Substitutions in a minibinder against a cyanobacterial universal stress protein

The target was a universal stress protein from Cyanophyceae, or possibly one domain of it. The binding site combined an exposed β-strand near its C-terminus, a neighbouring helix and its N-terminal residues. All structures and binding outcomes described here were computed, and none was measured.

Target sequence: MFNKILVALNTNAIGQQIFEHALTLATASNAELLLLHVISPSDDGYLDASTMETYSVYDNVNYYVNQWESLKQEGIEFLTLLNNQAIAKGIASDSTQKIGEPSRTICEVARSSQADLIVLGRRGLSGMSEFFLGSVSNYVLHHAPCSVLTVQGVT

Starting 89-residue minibinder: EEPIAEIVIELPDGSYVVAWVYPDEDSDGGDYDVEVKLYDADAPNDEDAEPAETYFVFLYNDDDDIEAILRDLAAILAFAKLRLAARQR

Predicted structure:
């Protein structure tokens, strides 16, 4: 029986769908949720340490810092909304936001939080989200320290 | 590859869940892959029917504890029934 479910999601309509599936599973299992938003510099297109070394990128540091803060804040607001939805249904829920490569970060958070199930999307359907591409879900399926459930894309 | 179990759960309205359980060939044993498909009540009753939703589940079994696997599978099936029932409303 699952007790702690890590939900890996992006801040879009697909992320909302993944959350709804995870919330149903938490209800069926009487589990608590941990909602994870991973910001990938390469996927989200903001800060890349190698580009910060170029002279032209350095001249635009304030622009990138402001865009970065906006992205983080949007993610925090999304996670707060989903946490409130879980709590409204009587499910204990917490959230965290991490910066890094999504597949490895998901596995690291699952280990450190002692999650016994990871829920994520299996395949990206549209947009700029790399989180739902097969490579992320395939890595997690083979390297996770616990059980994994993938939700196939809804198209 | 052949599943070691196939589980079919039909709801009163004719919608149904199918789950196939496979041993995970990449592990030392004790882990399982489960494919779960949900079919709406009006889905064609043939092999070409498109599922309304599909889940791929990896069940991790660090201690070779088959009873833990069965409890986890039961939780997945309960989840699947709830999702399918929600679709029919």

In the starting model, the binder's fourth strand paired with the target's strand through backbone hydrogen bonds at target Val148, Thr150 and Gln152. The binder's helix lay against target Phe2, His21, Thr24 and Leu25. Each new design was made from the best design so far and compared with it, and every substitution was in the binder.

1. Glu53Leu replaced a fourth-strand residue that hydrogen-bonded to target His21. The predicted effect was positive, and this became the best design so far. Leu53 rested against His21 without the hydrogen bond, while binder Phe56 gained contact with target Gln152 and binder Leu82 lost target Ala28. A nonpolar side chain may have suited this spot because it avoided the cost of stripping water from a charge.

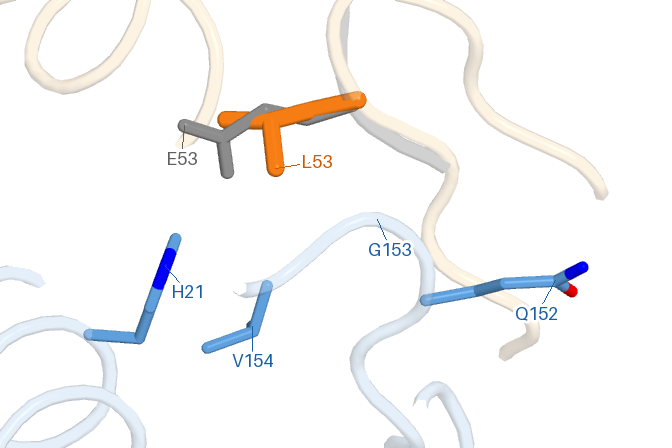
Glu53Leu near target His21 and Gln152, with the old side chain in gray, the new one in orange and target residues in blue. The close-ups each come from a single predicted structure, whose polar contacts are dashed; a bond that most other predictions lack is treated as absent in the text.

2. Ile76Met and Phe79Met altered the helix, where Ile76 touched target Phe2 and Phe79 lay against target His21, Thr24, Leu25 and Leu149. The design ranked far worse, with no reliable binding mode. Flexible methionines may have filled this largely nonpolar patch less snugly, though their separate effects were unknown.

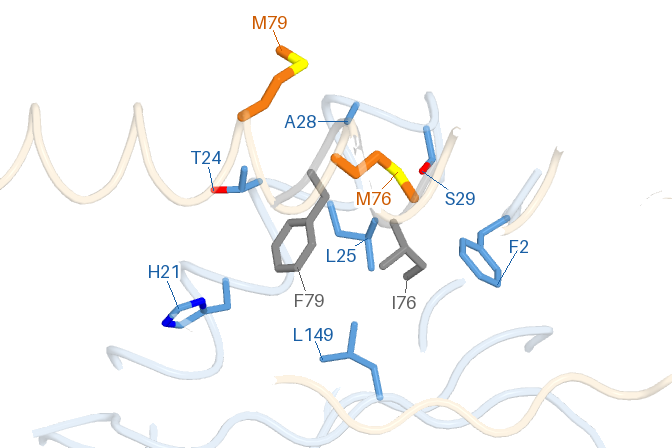
Ile76Met and Phe79Met with target Phe2, His21, Thr24, Leu25 and Leu149.

3. Phe79Gln changed only the ring that covered target His21, Thr24, Leu25 and Leu149. Computed binding went down sharply, and the binder could not be placed with confidence. A polar amide was probably a poor partner for the target's leucines, suggesting that position 79 needed a hydrophobic group.

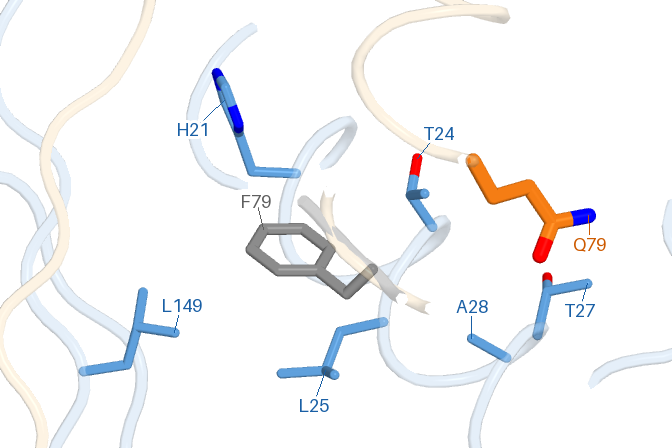
Phe79Gln beside target His21, Thr24, Leu25 and Leu149.

4. Phe56Tyr, Val57Leu, Tyr60Met and Arg83His came together. On the strand, Phe56 touched target Arg122 and Gln152 and hydrogen-bonded through its backbone to Thr150, Val57 touched target Leu149, and Tyr60 lay along target Pro145 to Ser147. On the helix, Arg83 hydrogen-bonded to target His21 and Thr24. The set was predicted to be strongly deleterious, and no dependable complex emerged. Reshaping several strand side chains may have disturbed the pairing, but no single substitution could be blamed.

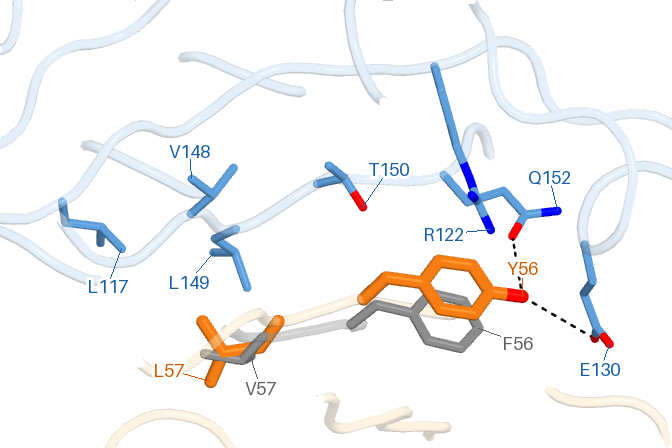
Phe56Tyr and Val57Leu near target Arg122, Leu149, Thr150 and Gln152.

5. Val57Ala and Leu59Met replaced strand residues that touched target Leu149 and grazed target Phe2 and Ser147, respectively. By the score this design was far inferior, and its docking was uncertain. Valine's branched side chain favors a strand conformation, so losing it may have loosened the pairing edge, although Met59 could also have contributed.

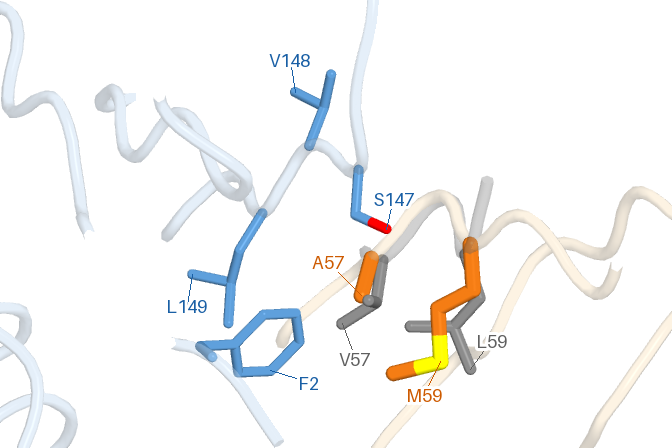
Val57Ala and Leu59Met with target Phe2, Ser147 and Leu149.

6. Asp31Met, Phe58Arg, Phe79Leu and Arg83Met were combined. Asp31 had no lasting target contact, and Phe58 paired through its backbone with target Val148. Phe79 covered the patch around target Leu25, and Arg83 hydrogen-bonded to target His21 and Thr24. The design ranked better and became the best design so far. Arg58 kept the pairing and added a hydrogen bond to the backbone of target Leu141. Leu79 and Met83 both lay against target His21 and Thr24, with Leu79 also reaching Leu25, while Met31 made no steady contact. Target Leu149 lost touch with binder positions 57 and 79, as did target Met1 with binder Ala75. The added hydrogen bond or the nonpolar cover on the target's helix could have explained the gain, but neither was tested alone.

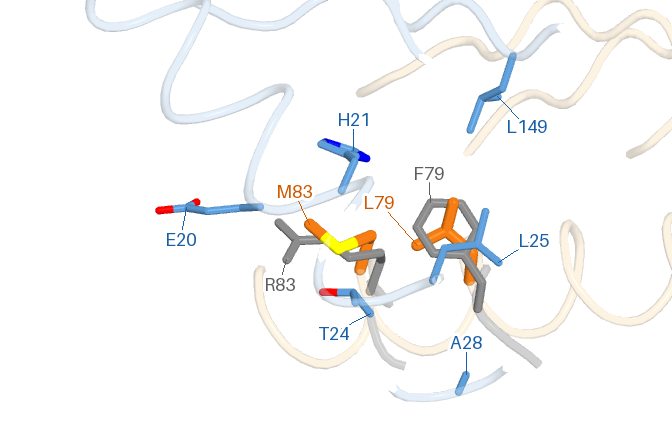
Phe79Leu and Arg83Met beside target His21, Thr24 and Leu25.

7. Phe56Val and Asp72Tyr involved both strand and helix. Phe56 bonded through its backbone to target Thr150 and touched Gln152, while Asp72 hydrogen-bonded to the backbone of target Met1 and touched Phe2. The predicted effect was strongly negative, leaving no trustworthy arrangement of the two chains. Valine would have covered less surface than the ring, and tyrosine lacked the carboxylate that had met the target's N-terminus. Either might have mattered.

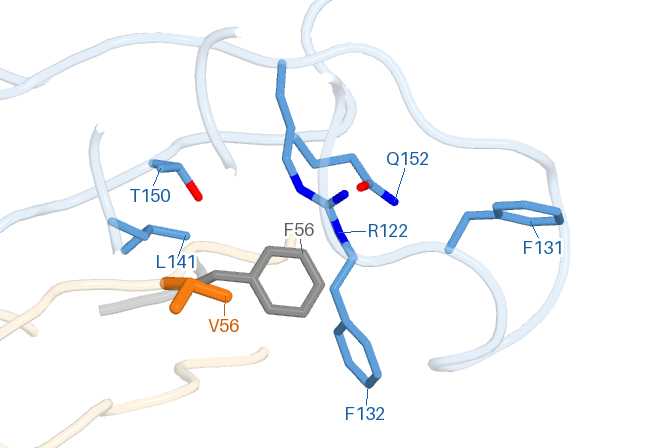
Phe56Val near target Arg122, Thr150 and Gln152.

8. Glu35Asp changed a third-strand residue with no steady target contact, and Tyr55Ala changed one that hydrogen-bonded to target His21 and lay against His21, Leu149 and Val151. Computed binding fell steeply, and the model found no convincing placement. The tyrosine was the likelier cause, since alanine could supply neither its hydroxyl nor the ring spanning the target's helix and strand.

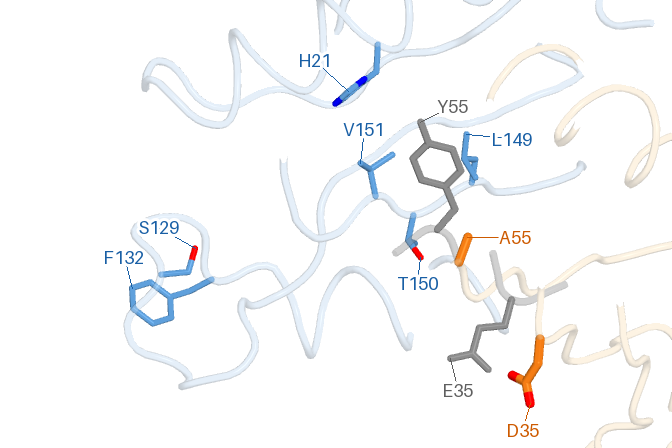
Tyr55Ala and Glu35Asp, shown with target His21, Leu149 and Val151.

9. Glu35Asp, Glu47Leu, Ala52Asn and Tyr60Asp were introduced together. Neither glutamate held a target contact, and Ala52 only brushed target Gln152 and Gly153. Tyr60 touched target Cys146 and hydrogen-bonded through its backbone to Ser147. The result was far inferior by the score, with the binding mode unresolved. A short, charged side chain at position 60 plausibly fitted poorly against Cys146, but the other substitutions could not be cleared.

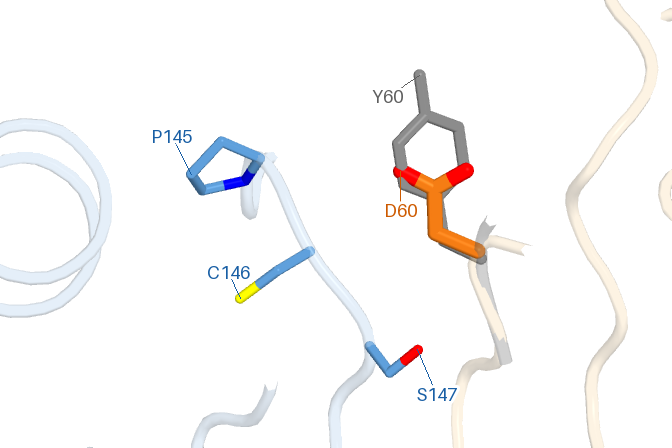
Tyr60Asp beside target Pro145, Cys146 and Ser147.

10. Ala75Glu and Leu82Arg replaced helix residues that touched target Phe2 and Thr24, respectively. The pair was predicted to be beneficial and was carried forward in the new best design so far. Glu75 lay against target Met1 and Phe2 and hydrogen-bonded to the Phe2 backbone and to Ser29, while Arg82 kept the Thr24 contact. Glutamate apparently reached polar partners that alanine could not, although its share of the gain was not isolated.

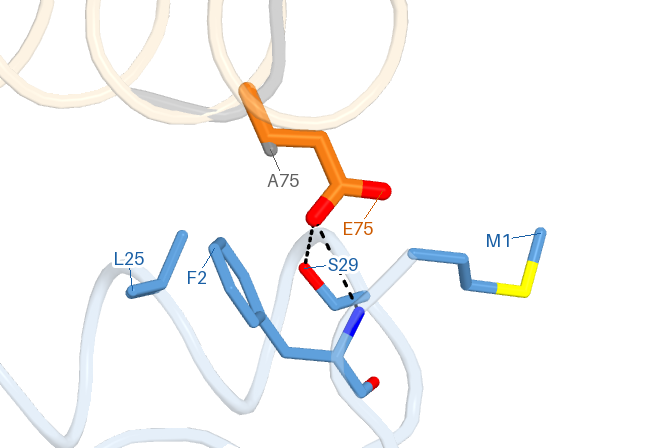
Ala75Glu among target Met1, Phe2, Leu25 and Ser29.

11. Glu10Asp, in the first strand, and Asp42Gly, in a loop, changed residues with no persistent target contact. The design ranked worse. The new residues also stayed clear of the target, so contacts did not explain the drop.

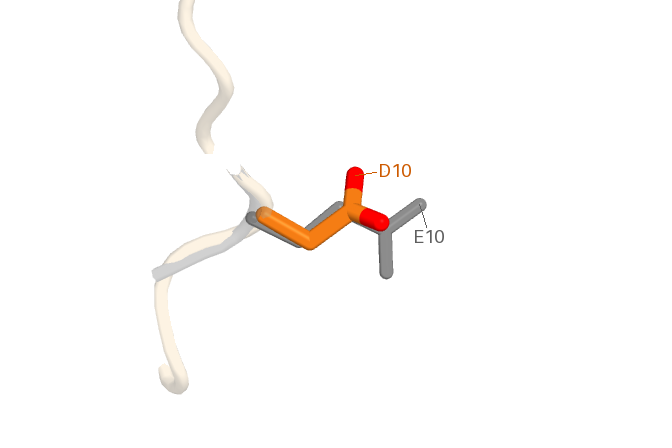
Glu10Asp, with no target residue close enough to be drawn.

12. Phe56Lys, Arg58Lys, Tyr60Trp and Glu75Gln all fell within the interface. Phe56 touched target Arg122 and Gln152, Arg58 hydrogen-bonded to the target's Leu141 backbone, Tyr60 touched target Cys146, and Glu75 bonded to target Phe2 and Ser29. The predicted effect was heavily negative, and the complex could not be modelled reliably. Lys56 would have brought a positive charge near target Arg122, one of several possible causes.

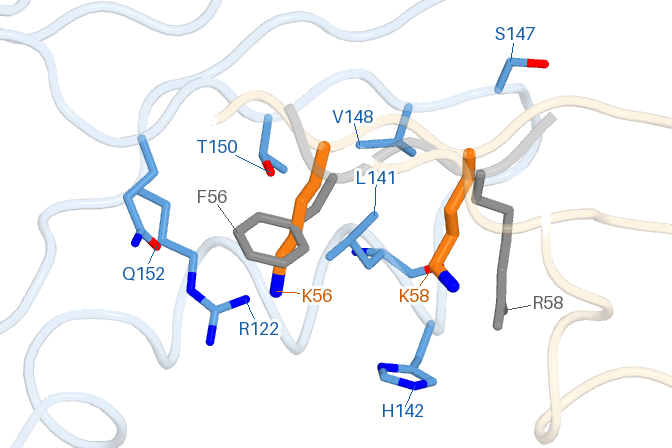
Phe56Lys and Arg58Lys near target Arg122, Leu141 and Gln152.

13. Ala41Pro changed a loop residue without steady target contact, and Leu53Gln changed one that by now rested on target Gly153 and Val154. Computed binding went down. Pro41 made no lasting contact, while Gln53 left those two residues, lay against target His21 and hydrogen-bonded to it and to the Gln152 backbone. The new bonds apparently did not repay the lost nonpolar contact.

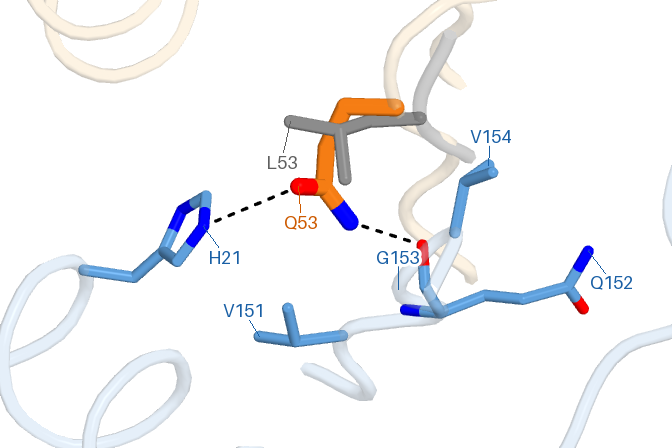
Leu53Gln with target His21, Gln152, Gly153 and Val154.

14. Leu53Gln was then made alone, again replacing the leucine on target Gly153 and Val154. It ranked far worse than the best design so far. Gln53 formed the same hydrogen bonds, and binder Phe56 lost contact with target Gln152. Both glutamate and glutamine had now bonded to target His21 yet ranked below leucine, suggesting that nonpolar contact mattered more here. The contacts did not clearly explain why the drop was smaller with Pro41.

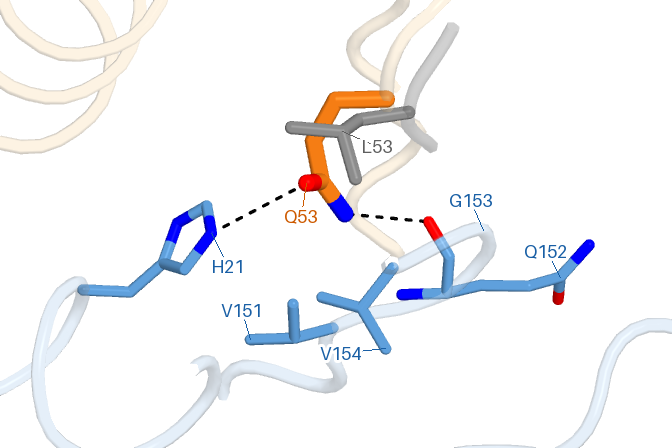
Leu53Gln alone, near target His21, Gln152, Gly153 and Val154.

15. Tyr55Trp and Phe56Leu changed adjacent strand residues. Tyr55 hydrogen-bonded to target His21 and touched Leu149 and Val151, while Phe56 lay against target Arg122 and Gln152. The pair was predicted to be strongly deleterious, and no credible bound structure resulted. Tryptophan may have been too bulky and lacked the hydroxyl, while leucine offered no flat face to Arg122.

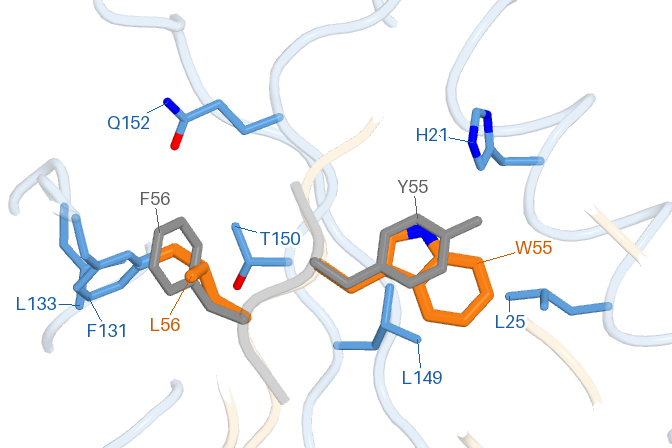
Tyr55Trp and Phe56Leu with target His21, Leu149, Thr150 and Gln152.

Design 10 was the best overall, ranking far better than the start with a confidently predicted interface. It carried Asp31Met, Glu53Leu, Phe58Arg, Ala75Glu, Phe79Leu, Leu82Arg and Arg83Met.

Final sequence: EEPIAEIVIELPDGSYVVAWVYPDEDSDGGMYDVEVKLYDADAPNDEDAEPALTYFVRLYNDDDDIEAILRDLAEILALAKRMLAARQR

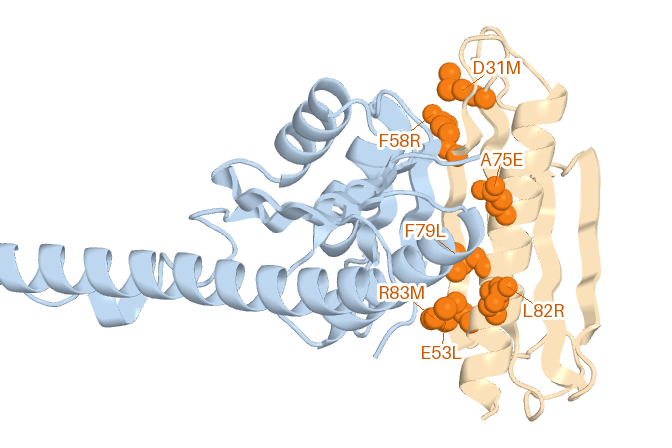
The final complex, with the target in pale blue, the binder in pale orange and side chains that differ from the start as orange spheres.

For this target, the predictions favored a binder strand paired with target Val148, Thr150 and Gln152. Along that strand, they favored leucine at 53, Tyr55 against target His21, Phe56 beside target Arg122, Val57, an arginine at 58 reaching the target's Leu141 backbone, and Tyr60 by target Cys146. On the binder's helix, they favored nonpolar Leu79 and Met83 over target His21 and Thr24, with Arg82 alongside, and Ile76 against target Phe2. The acidic Asp72 and Glu75 supplied hydrogen bonds to the target's N-terminal backbone.

The clearest things to avoid, by the predictions, were glutamine at 53 or 79, each tested alone, and glutamate at 53. Every design that replaced Tyr55, Phe56, Val57 or Tyr60 also ranked far worse, though always with other substitutions present. Additional hydrogen bonds did not reliably improve computed binding when they displaced nonpolar contact.